User: The target is the transcription termination/antitermination protein NusG from a Planctomycetota bacterium.

Target sequence: MPLSWYFLRVQVGREERIRKSLVARVKQSGLDERVAQVIVPTEEVAEVREGKRRIRKRKLYPGYLMMQADLSDEVWFTLRETPGFGDFVGARSAPTPMSDEEVENVLGRMRASKDQPKMSVQFQKGDRVKIKQGPFENMDGVVEEVHPEKGTLEVAVTIFGRSTPVSLGYWEVESI

Starting nanobody, numbered sequentially: EVQLVESGGGLVQAGGSLRLSCVASGIIISLHVMAWYRQPPGNERDWVATIILSFTDYADSVKGRFTVSRDNAKNTLYLQMNSLEPEDTATYYCWDAYNKIWGQGTLVTVSS

Folding the sequences together gives this model.
């Protein structure tokens, strides 16, 4: 039986909770043969925290899930009852499946990231930040350089009317 | 380094059209959720349009008038704005939801 992949719009920040709820509803309704998978598309990325390189998962499409299914009216009505489900992405009255190329690009990216995690872009030059701790706490600054391998920034802070570079860790600032 | 650079803003008469561009570097825009936002003078940024793969979505206020698209070969996001109204006057920003990065914005002014 040919199954298609669909994008589902869900509440941002609740993707994994909604994924679990959808899977549970599919099982409760006896629709296992029609819905093969519901996933939160993620990739593994590297980041530096307190001087240590760590691997974490990052969502590829915040606010979206992918579902592999034979989408019938019964499946559709069952899923729409799930709290936090927004809608299928596509035409206004009928969901549009993802193309095979789109599916392979997404799934391939997920697989490739496990083999070679890329460094996360956490900040970039020109970002405005607020310093959260240390002698410059609560001061605003502009990112001048980023050192993603170390998880540090050079932030230009105005002190006594002069722009002064300050080296800070990613955990010591927040974007404004 | 990830960078988003908007262009194509300017002054246009009501009823006119503009096409905004957002050239991206350091990312492959076809792999990300990309969006347009706008900030009217003295107001907060409002969502305008989103593109994810081949799918698009629009704020009600721009549906039927605005079209978001991208050219993967040029790594460029577009916003085609037709039937412009003075209420569309704003700074328009490109947004990469994956990296949570804004462009610097391009000003659109619609005169009556």
């Amino acid at each position: 039986m040919p199954l298609s992949w669909y994008f589902l719009r869900v509440q941002v920040g609740r993707e994994e909770r909604i994924r679990k709820s959808l899977v549970a509803r599919v099982k409760q309704s006896g629709l296992d043969e029609r819905v093969a998978q519901v996933i939160v598309p993620t990739e593994e990325v590297a980041e530096v925290r307190e001087g240590k390189r760590r691997i974490r998962k990052r969502k590829l499409y915040p606010g979206y899930l992918m579902m592999q299914a034979d989408l019938s009216d019964e499946v559709w009505f069952t899923l729409r009852e799930t709290p936090g489900f927004g809608d299928f992405v596509g035409a206004r009255s009928a969901p549009t499946p993802m193309s095979d190329e789109e599916v392979e690009n997404v799934l391939g990216r997920m697989r490739a990231s496990k083999d070679q995690p890329k460094m996360s872009v956490q900040f970039q030059k020109g970002d405005r930040v607020k310093i959260k701790q240390g002698p410059f706490e609560n001061m605003d600054g502009v990112v001048e350089e980023v050192h993603p391998e170390k998880g540090t920034l050079e932030v230009a802070v105005t002190i006594f009317g002069r722009s002064t570079p300050v080296s800070l860790g990613y955990w010591e600032v927040e974007s404004i | 380094e990830v960078q988003l650079v908007e262009s194509g803003g300017g002054l246009v008469q009501a009823g006119g059209s503009l096409r905004l561009s957002c050239v991206a570097s350091g990312i492959i825009i076809s792999l990300h959720v990309m969006a347009w936002y706008r900030q009217p003078p003295g107001n907060e940024r409002d969502w305008v349009a989103t593109i994810i793969l081949s799918f698009t979505d629009y704020a009600d206020s721009v549906k039927g008038r605005f079209t978001v698209s991208r050219d993967n070969a040029k790594n460029t996001l577009y916003l085609q704005m037709n039937s412009l109204e003075p209420e569309d006057t704003a700074t328009y920003y490109c947004w990469d939801a994956y990296n949570k990065i804004w462009g610097q914005g391009t000003l659109v002014t619609v005169s009556s």

Model: All structures and mutation effects here are inferred from computational predictions, not measured.

User: What does Lys100Glu in the nanobody's CDR3 do?

Model: It scores below the starting design. Neither side chain holds a steady contact with the target. Binder Thr50 newly meets target Tyr64, but the contacts don't explain the loss.

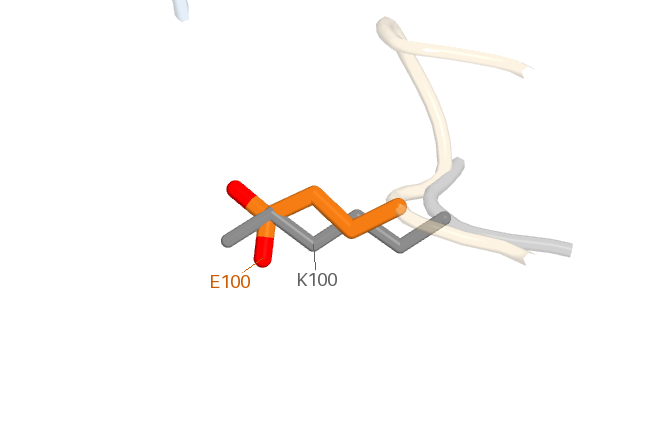
Lys100Glu, old side chain gray and new orange; target residues, blue in close-ups, are too distant to appear here. Here and below, any dashes link polar atoms that lie close in one sampled model; some don't hold up in repeat predictions, and the text doesn't count them.

User: And Ser54Tyr/Ile101Lys, in CDR2 and CDR3?

Model: That is a large predicted loss. At the start, Ser54 hydrogen-bonds to target Glu102 through both backbone and side chain, while Ile101 rests against target Gln124. The candidate cannot be placed reliably, so neither mutation can be singled out.

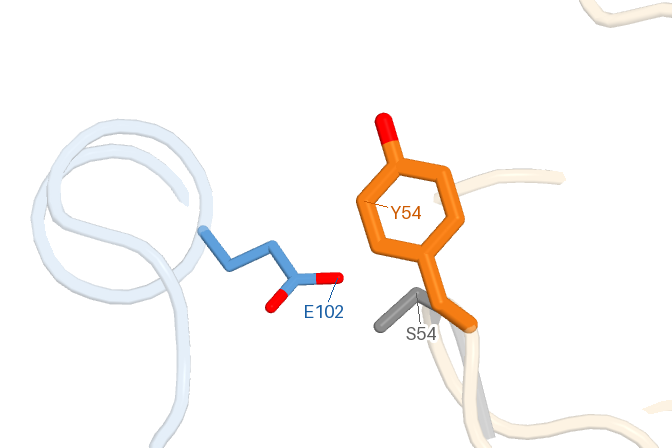
Ser54Tyr beside target Glu102, with the candidate overlaid on the earlier pose.

User: What about Phe55Ile in CDR2?

Model: It is predicted to bind far worse. Phe55 lies against target Phe7, Val89, Thr96 and Met98, a largely nonpolar patch. With isoleucine no dependable pose emerges, suggesting that hydrophobicity alone cannot replace the flat ring.

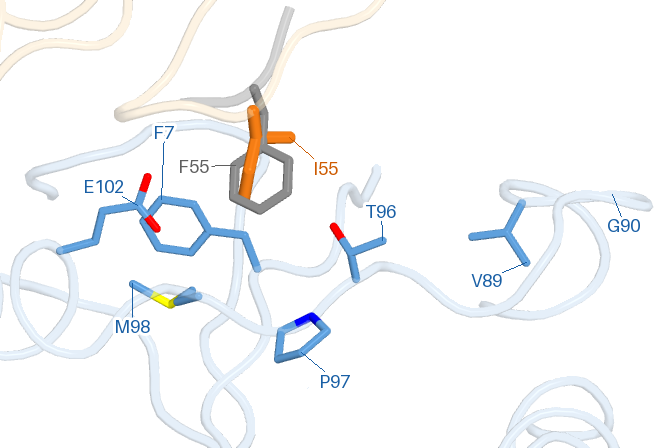
Phe55Ile among target Phe7, Val89, Thr96 and Met98.

User: How does Tyr98Val in CDR3 fare?

Model: It is expected to hurt. Tyr98 hydrogen-bonds to target Glu43 and lies along Glu43, Arg58, Lys59 and Leu60. Valine retains only the Arg58 contact, probably because it lacks both the reach and the hydroxyl.

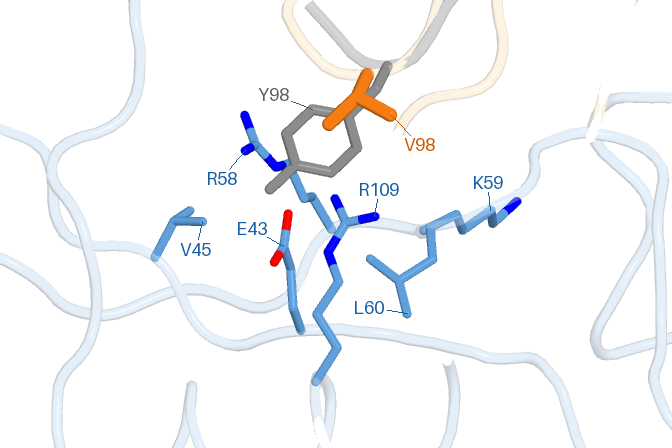
Tyr98Val with target Glu43, Arg58, Lys59 and Leu60.

User: What if both positions change, with Phe55Trp/Tyr98Ser?

Model: The candidate scores far below the start. Its placement is too uncertain to read contacts from. Enlarging the ring beside target Phe7 while removing the one beside target Glu43 may unsettle both anchors.

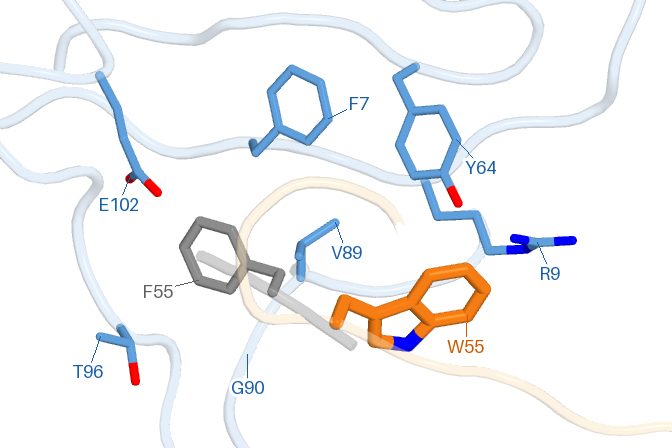
Phe55Trp near target Phe7, Val89 and Thr96.

User: And Ile52Tyr/Ser54Tyr, both in CDR2?

Model: This is expected to hurt badly. Ile52 normally nestles against target Phe7, Tyr61 and Tyr64, and Ser54 bonds to target Glu102. No reliable pose remains, perhaps because the bulky tyrosines crowd a closely fitting loop.

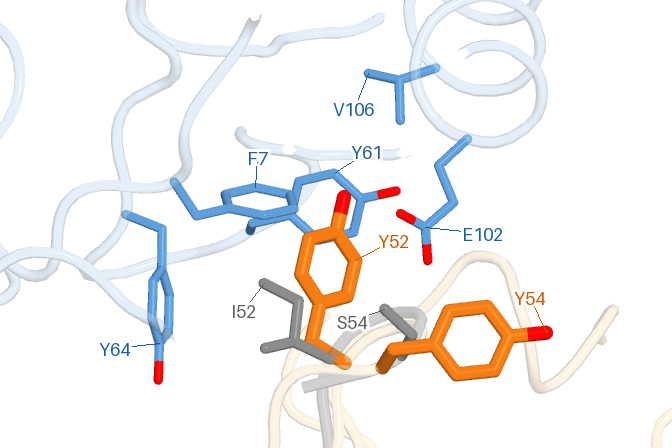
Ile52Tyr/Ser54Tyr overlaid on the earlier pose, with target Phe7, Tyr61, Tyr64 and Glu102.

User: What happens with Ile52Val/Phe55Ser?

Model: It scores below the start. Val52 keeps isoleucine's aromatic partners, whereas Ser55 loses hold of the target's nonpolar patch. Binder Trp47 gains contact with target Arg9, and binder Asp57 pairs with target Arg92. The missing ring is a plausible cause, though the mutations aren't separated.

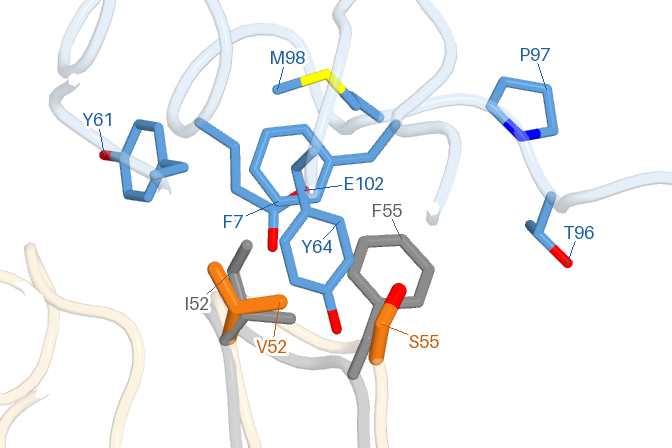
Ile52Val/Phe55Ser with target Phe7, Tyr61, Tyr64 and Met98.

User: What about Leu31Glu in CDR1?

Model: It is a large predicted gain and becomes the current lead. Leucine offers only a backbone hydrogen bond to target Arg109; glutamate keeps that bond and also lies against the arginine. Its negative charge probably suits this neighbor, although no salt bridge is modelled.

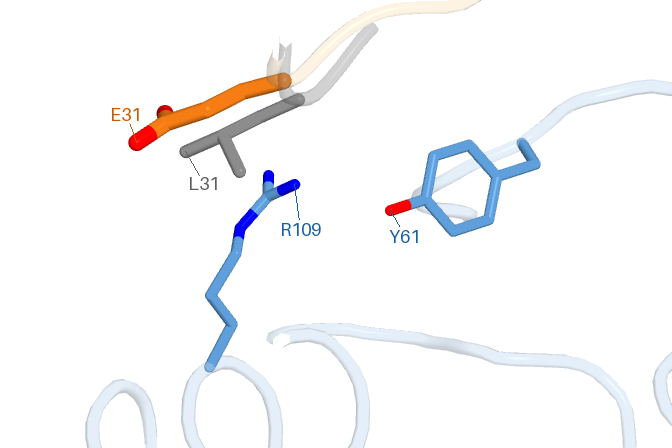
Leu31Glu with target Tyr61 and Arg109.

User: On that background, what does Asp57Tyr/Tyr98Ala do?

Model: It scores far below the current lead. CDR2's Asp57 gives up a salt bridge to target Arg9, and position 98 loses its hydrogen bonds to target Glu43 and Arg58. The nanobody docks differently, with Tyr57 at target Lys150, Gly151 and Trp171, and Ala98 at target Gly51 and Lys52.

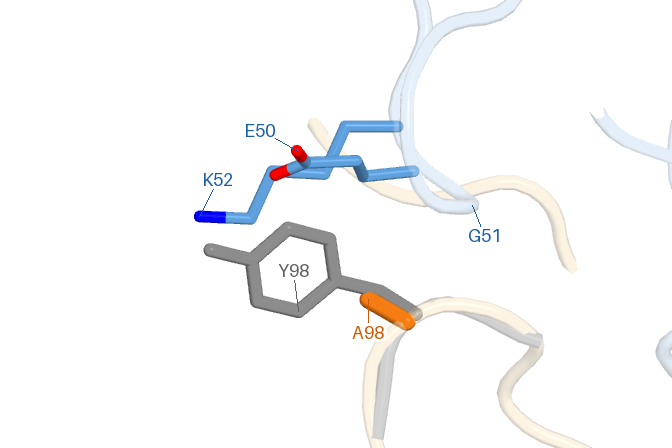
Tyr98Ala near target Glu50, Gly51 and Lys52, with the old binder overlaid on the new pose.

User: And Phe55Leu/Asp57Leu?

Model: It is predicted to bind much worse. The leucines supply neither a ring for the patch around target Phe7 nor a charge for target Arg9, which may be why no convincing pose forms.

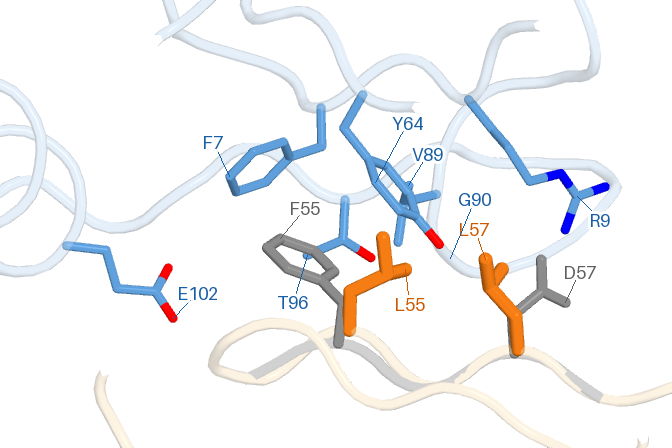
Phe55Leu/Asp57Leu overlaid on the earlier pose, with target Phe7, Arg9, Tyr64 and Val89.

User: How does Phe55Trp do alone?

Model: It is a predicted loss. Tryptophan keeps target Val89 and Met98 but trades Phe7 and Thr96 for Gly90 and Pro97. Binder Tyr98 also loses its backbone hydrogen bond to target Arg58. The larger ring seems to fit the patch less well.

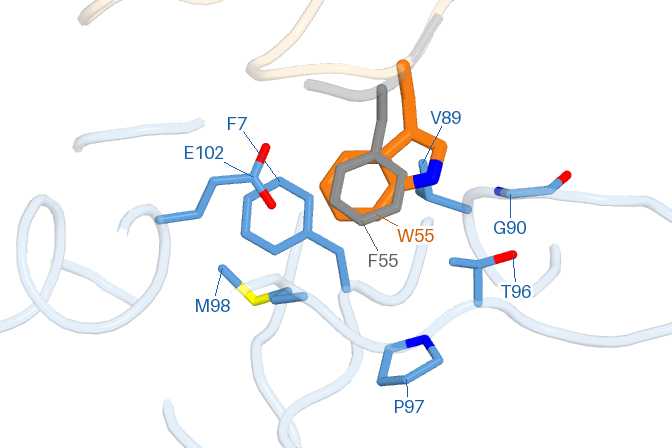
Phe55Trp among target Phe7, Val89, Gly90, Pro97 and Met98.

User: What about Phe55His/Ala97Gly, in CDR2 and CDR3?

Model: It scores above the current lead and replaces it. His55 still meets target Phe7 and Met98, and gives up Val89 and Thr96 while adding a hydrogen bond to target Glu102. Position 97 only grazes target Pro62, before and after. A compact polar ring may suit this boundary between nonpolar and acidic surface, but either mutation could contribute.

Elsewhere, binder Trp47, Thr50 and Lys100 pick up target Arg9, Tyr64 and Pro62, respectively. The binder loses Asp57's salt bridge, Glu31's packing against target Arg109 and Val2's backbone bond to target Gln124.

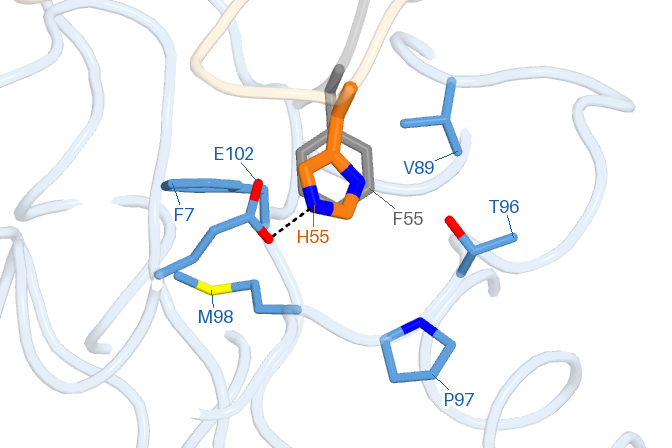
Phe55His with target Phe7, Met98 and Glu102.

User: And Val33Gly/Asn99Gln, in CDR1 and CDR3?

Model: The pair is expected to help and is carried forward. Both positions actually touch less: Val33 sits against target Tyr61 and Tyr64, while glycine just brushes Leu60 and Tyr61, and Gln99 drops asparagine's hydrogen bond to target Arg58. Binder Tyr98's backbone bond to Arg58 and binder Lys100's contact with Pro62 also go.

However, target Tyr64 gains a hydrogen bond with binder Thr50 and contact with binder Asp57, and His55 reaches target Thr96. Removing valine may let CDR2 settle closer, though its effect isn't isolated.

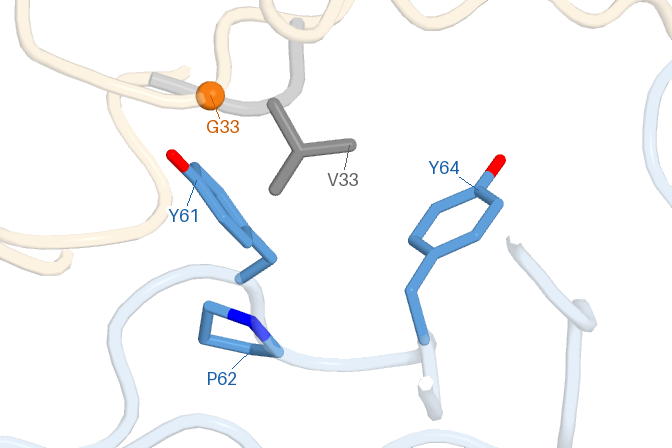
Val33Gly with target Tyr61, Pro62 and Tyr64.

User: What does Ser54Ile do?

Model: It is predicted to bind worse. Isoleucine preserves the backbone bond to target Glu102 but replaces the side-chain hydrogen bond with simple packing. Among nearby shifts, binder Leu53 leaves target Phe7 for Asn105. The carboxylate apparently prefers a small hydroxyl partner.

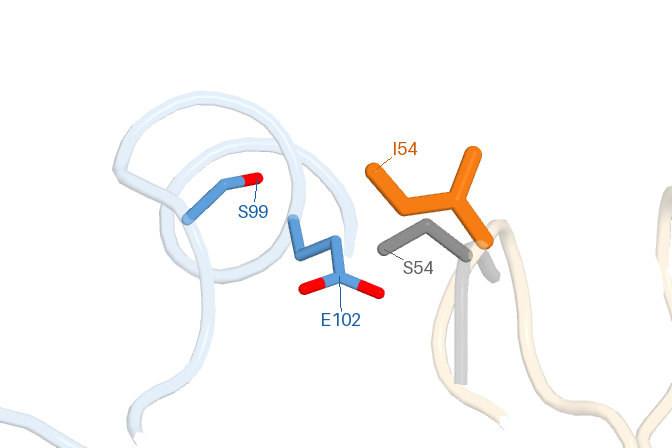
Ser54Ile with target Ser99 and Glu102.

User: How about Gly33Leu/Thr50Val, in CDR1 and CDR2?

Model: That is a large predicted loss. Leu33 makes fuller contact than glycine, reaching target Tyr61 and Tyr64, while Val50 touches Tyr64 without threonine's hydrogen bond. The pose shifts, and binder His55 comes away from target Thr96 and Met98. Added bulk, the missing hydroxyl or both could be responsible.

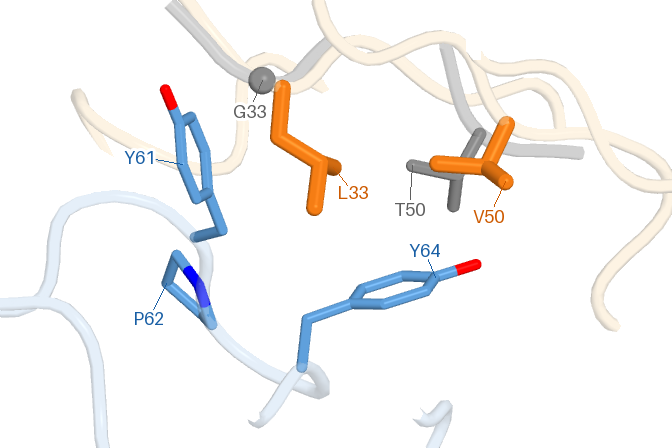
Gly33Leu/Thr50Val with target Tyr61, Pro62 and Tyr64.

User: And Tyr98Trp?

Model: It scores below the current lead. Like tyrosine, tryptophan hydrogen-bonds to target Glu43 and contacts Arg58 and Leu60, and it regains the backbone bond to Arg58. Yet binder Leu53 loses target Phe7, and His55 loses target Thr96 and Met98. Accommodating the bigger ring may disturb CDR2.

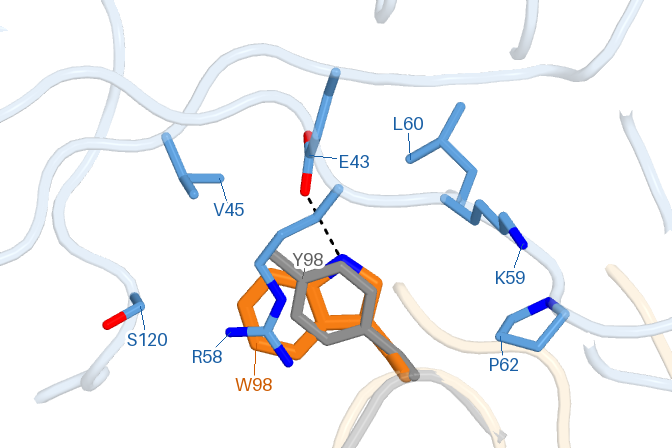
Tyr98Trp near target Glu43, Arg58 and Leu60, with the old binder overlaid on the new pose.

User: What does Thr50Val do by itself?

Model: It is expected to hurt substantially. Valine is nearly threonine's shape and still touches target Tyr64, but the hydrogen bond disappears, as does binder Asp57's packing against that tyrosine. This points to the hydroxyl, and shows that a large predicted loss needs no Gly33Leu.

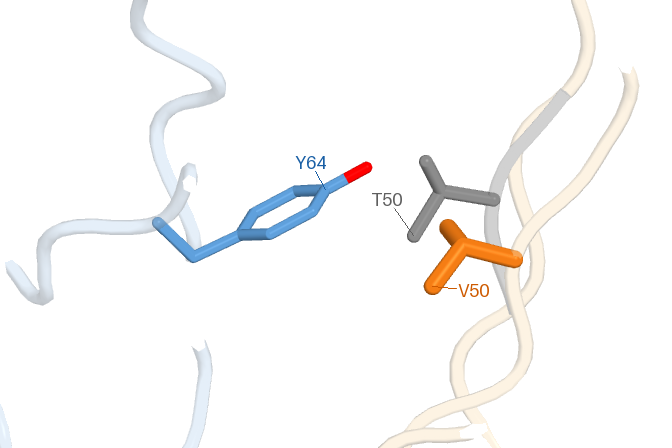
Thr50Val beside target Tyr64.

User: What about Asp57Thr?

Model: It is a predicted loss. In the current lead, Asp57 again forms its salt bridge with target Arg9, hydrogen-bonds to Tyr64 and leans on Tyr64 and Val89. Threonine only skims Tyr64, presumably lacking the charge and reach for that network.

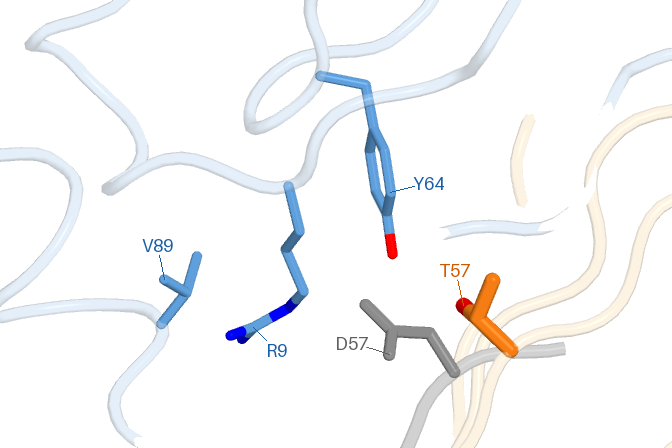
Asp57Thr with target Arg9, Tyr64 and Val89.

User: Which candidate is best overall?

Model: The one carrying Leu31Glu/Val33Gly/Phe55His/Ala97Gly/Asn99Gln. It is predicted to bind far better than the start, with a confidently modelled interface.

Final sequence: EVQLVESGGGLVQAGGSLRLSCVASGIIISEHGMAWYRQPPGNERDWVATIILSHTDYADSVKGRFTVSRDNAKNTLYLQMNSLEPEDTATYYCWDGYQKIWGQGTLVTVSS

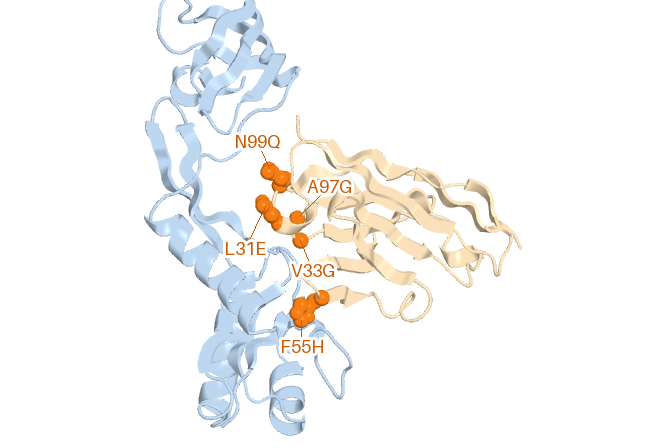
The final complex, with the target pale blue, the binder pale orange and the mutated side chains as orange spheres.

User: What does this target want from a binder?

Model: The predictions favor an interface carried mainly by CDR2. Nonpolar Ile52 and Leu53 cover the area around target Phe7, with polar partners alongside: Thr50's hydroxyl for target Tyr64, Ser54's for target Glu102, and Asp57's carboxylate for target Arg9 and Tyr64. Position 55 does best with a modest ring, histidine in the best candidate.

Beyond CDR2, they favor Glu31 beside target Arg109 and Tyr98 across target Glu43, Arg58 and Leu60, with binder Trp47 and Trp95 resting on target Arg9 and Pro62. The binder's Gly33, Gly97 and Gln99, like His55, are supported only as parts of paired mutations.

They argue against removing the hydroxyl at binder position 50 or 54, neutralizing position 57, or replacing the ring at 55 or 98 with either tryptophan or a nonaromatic side chain.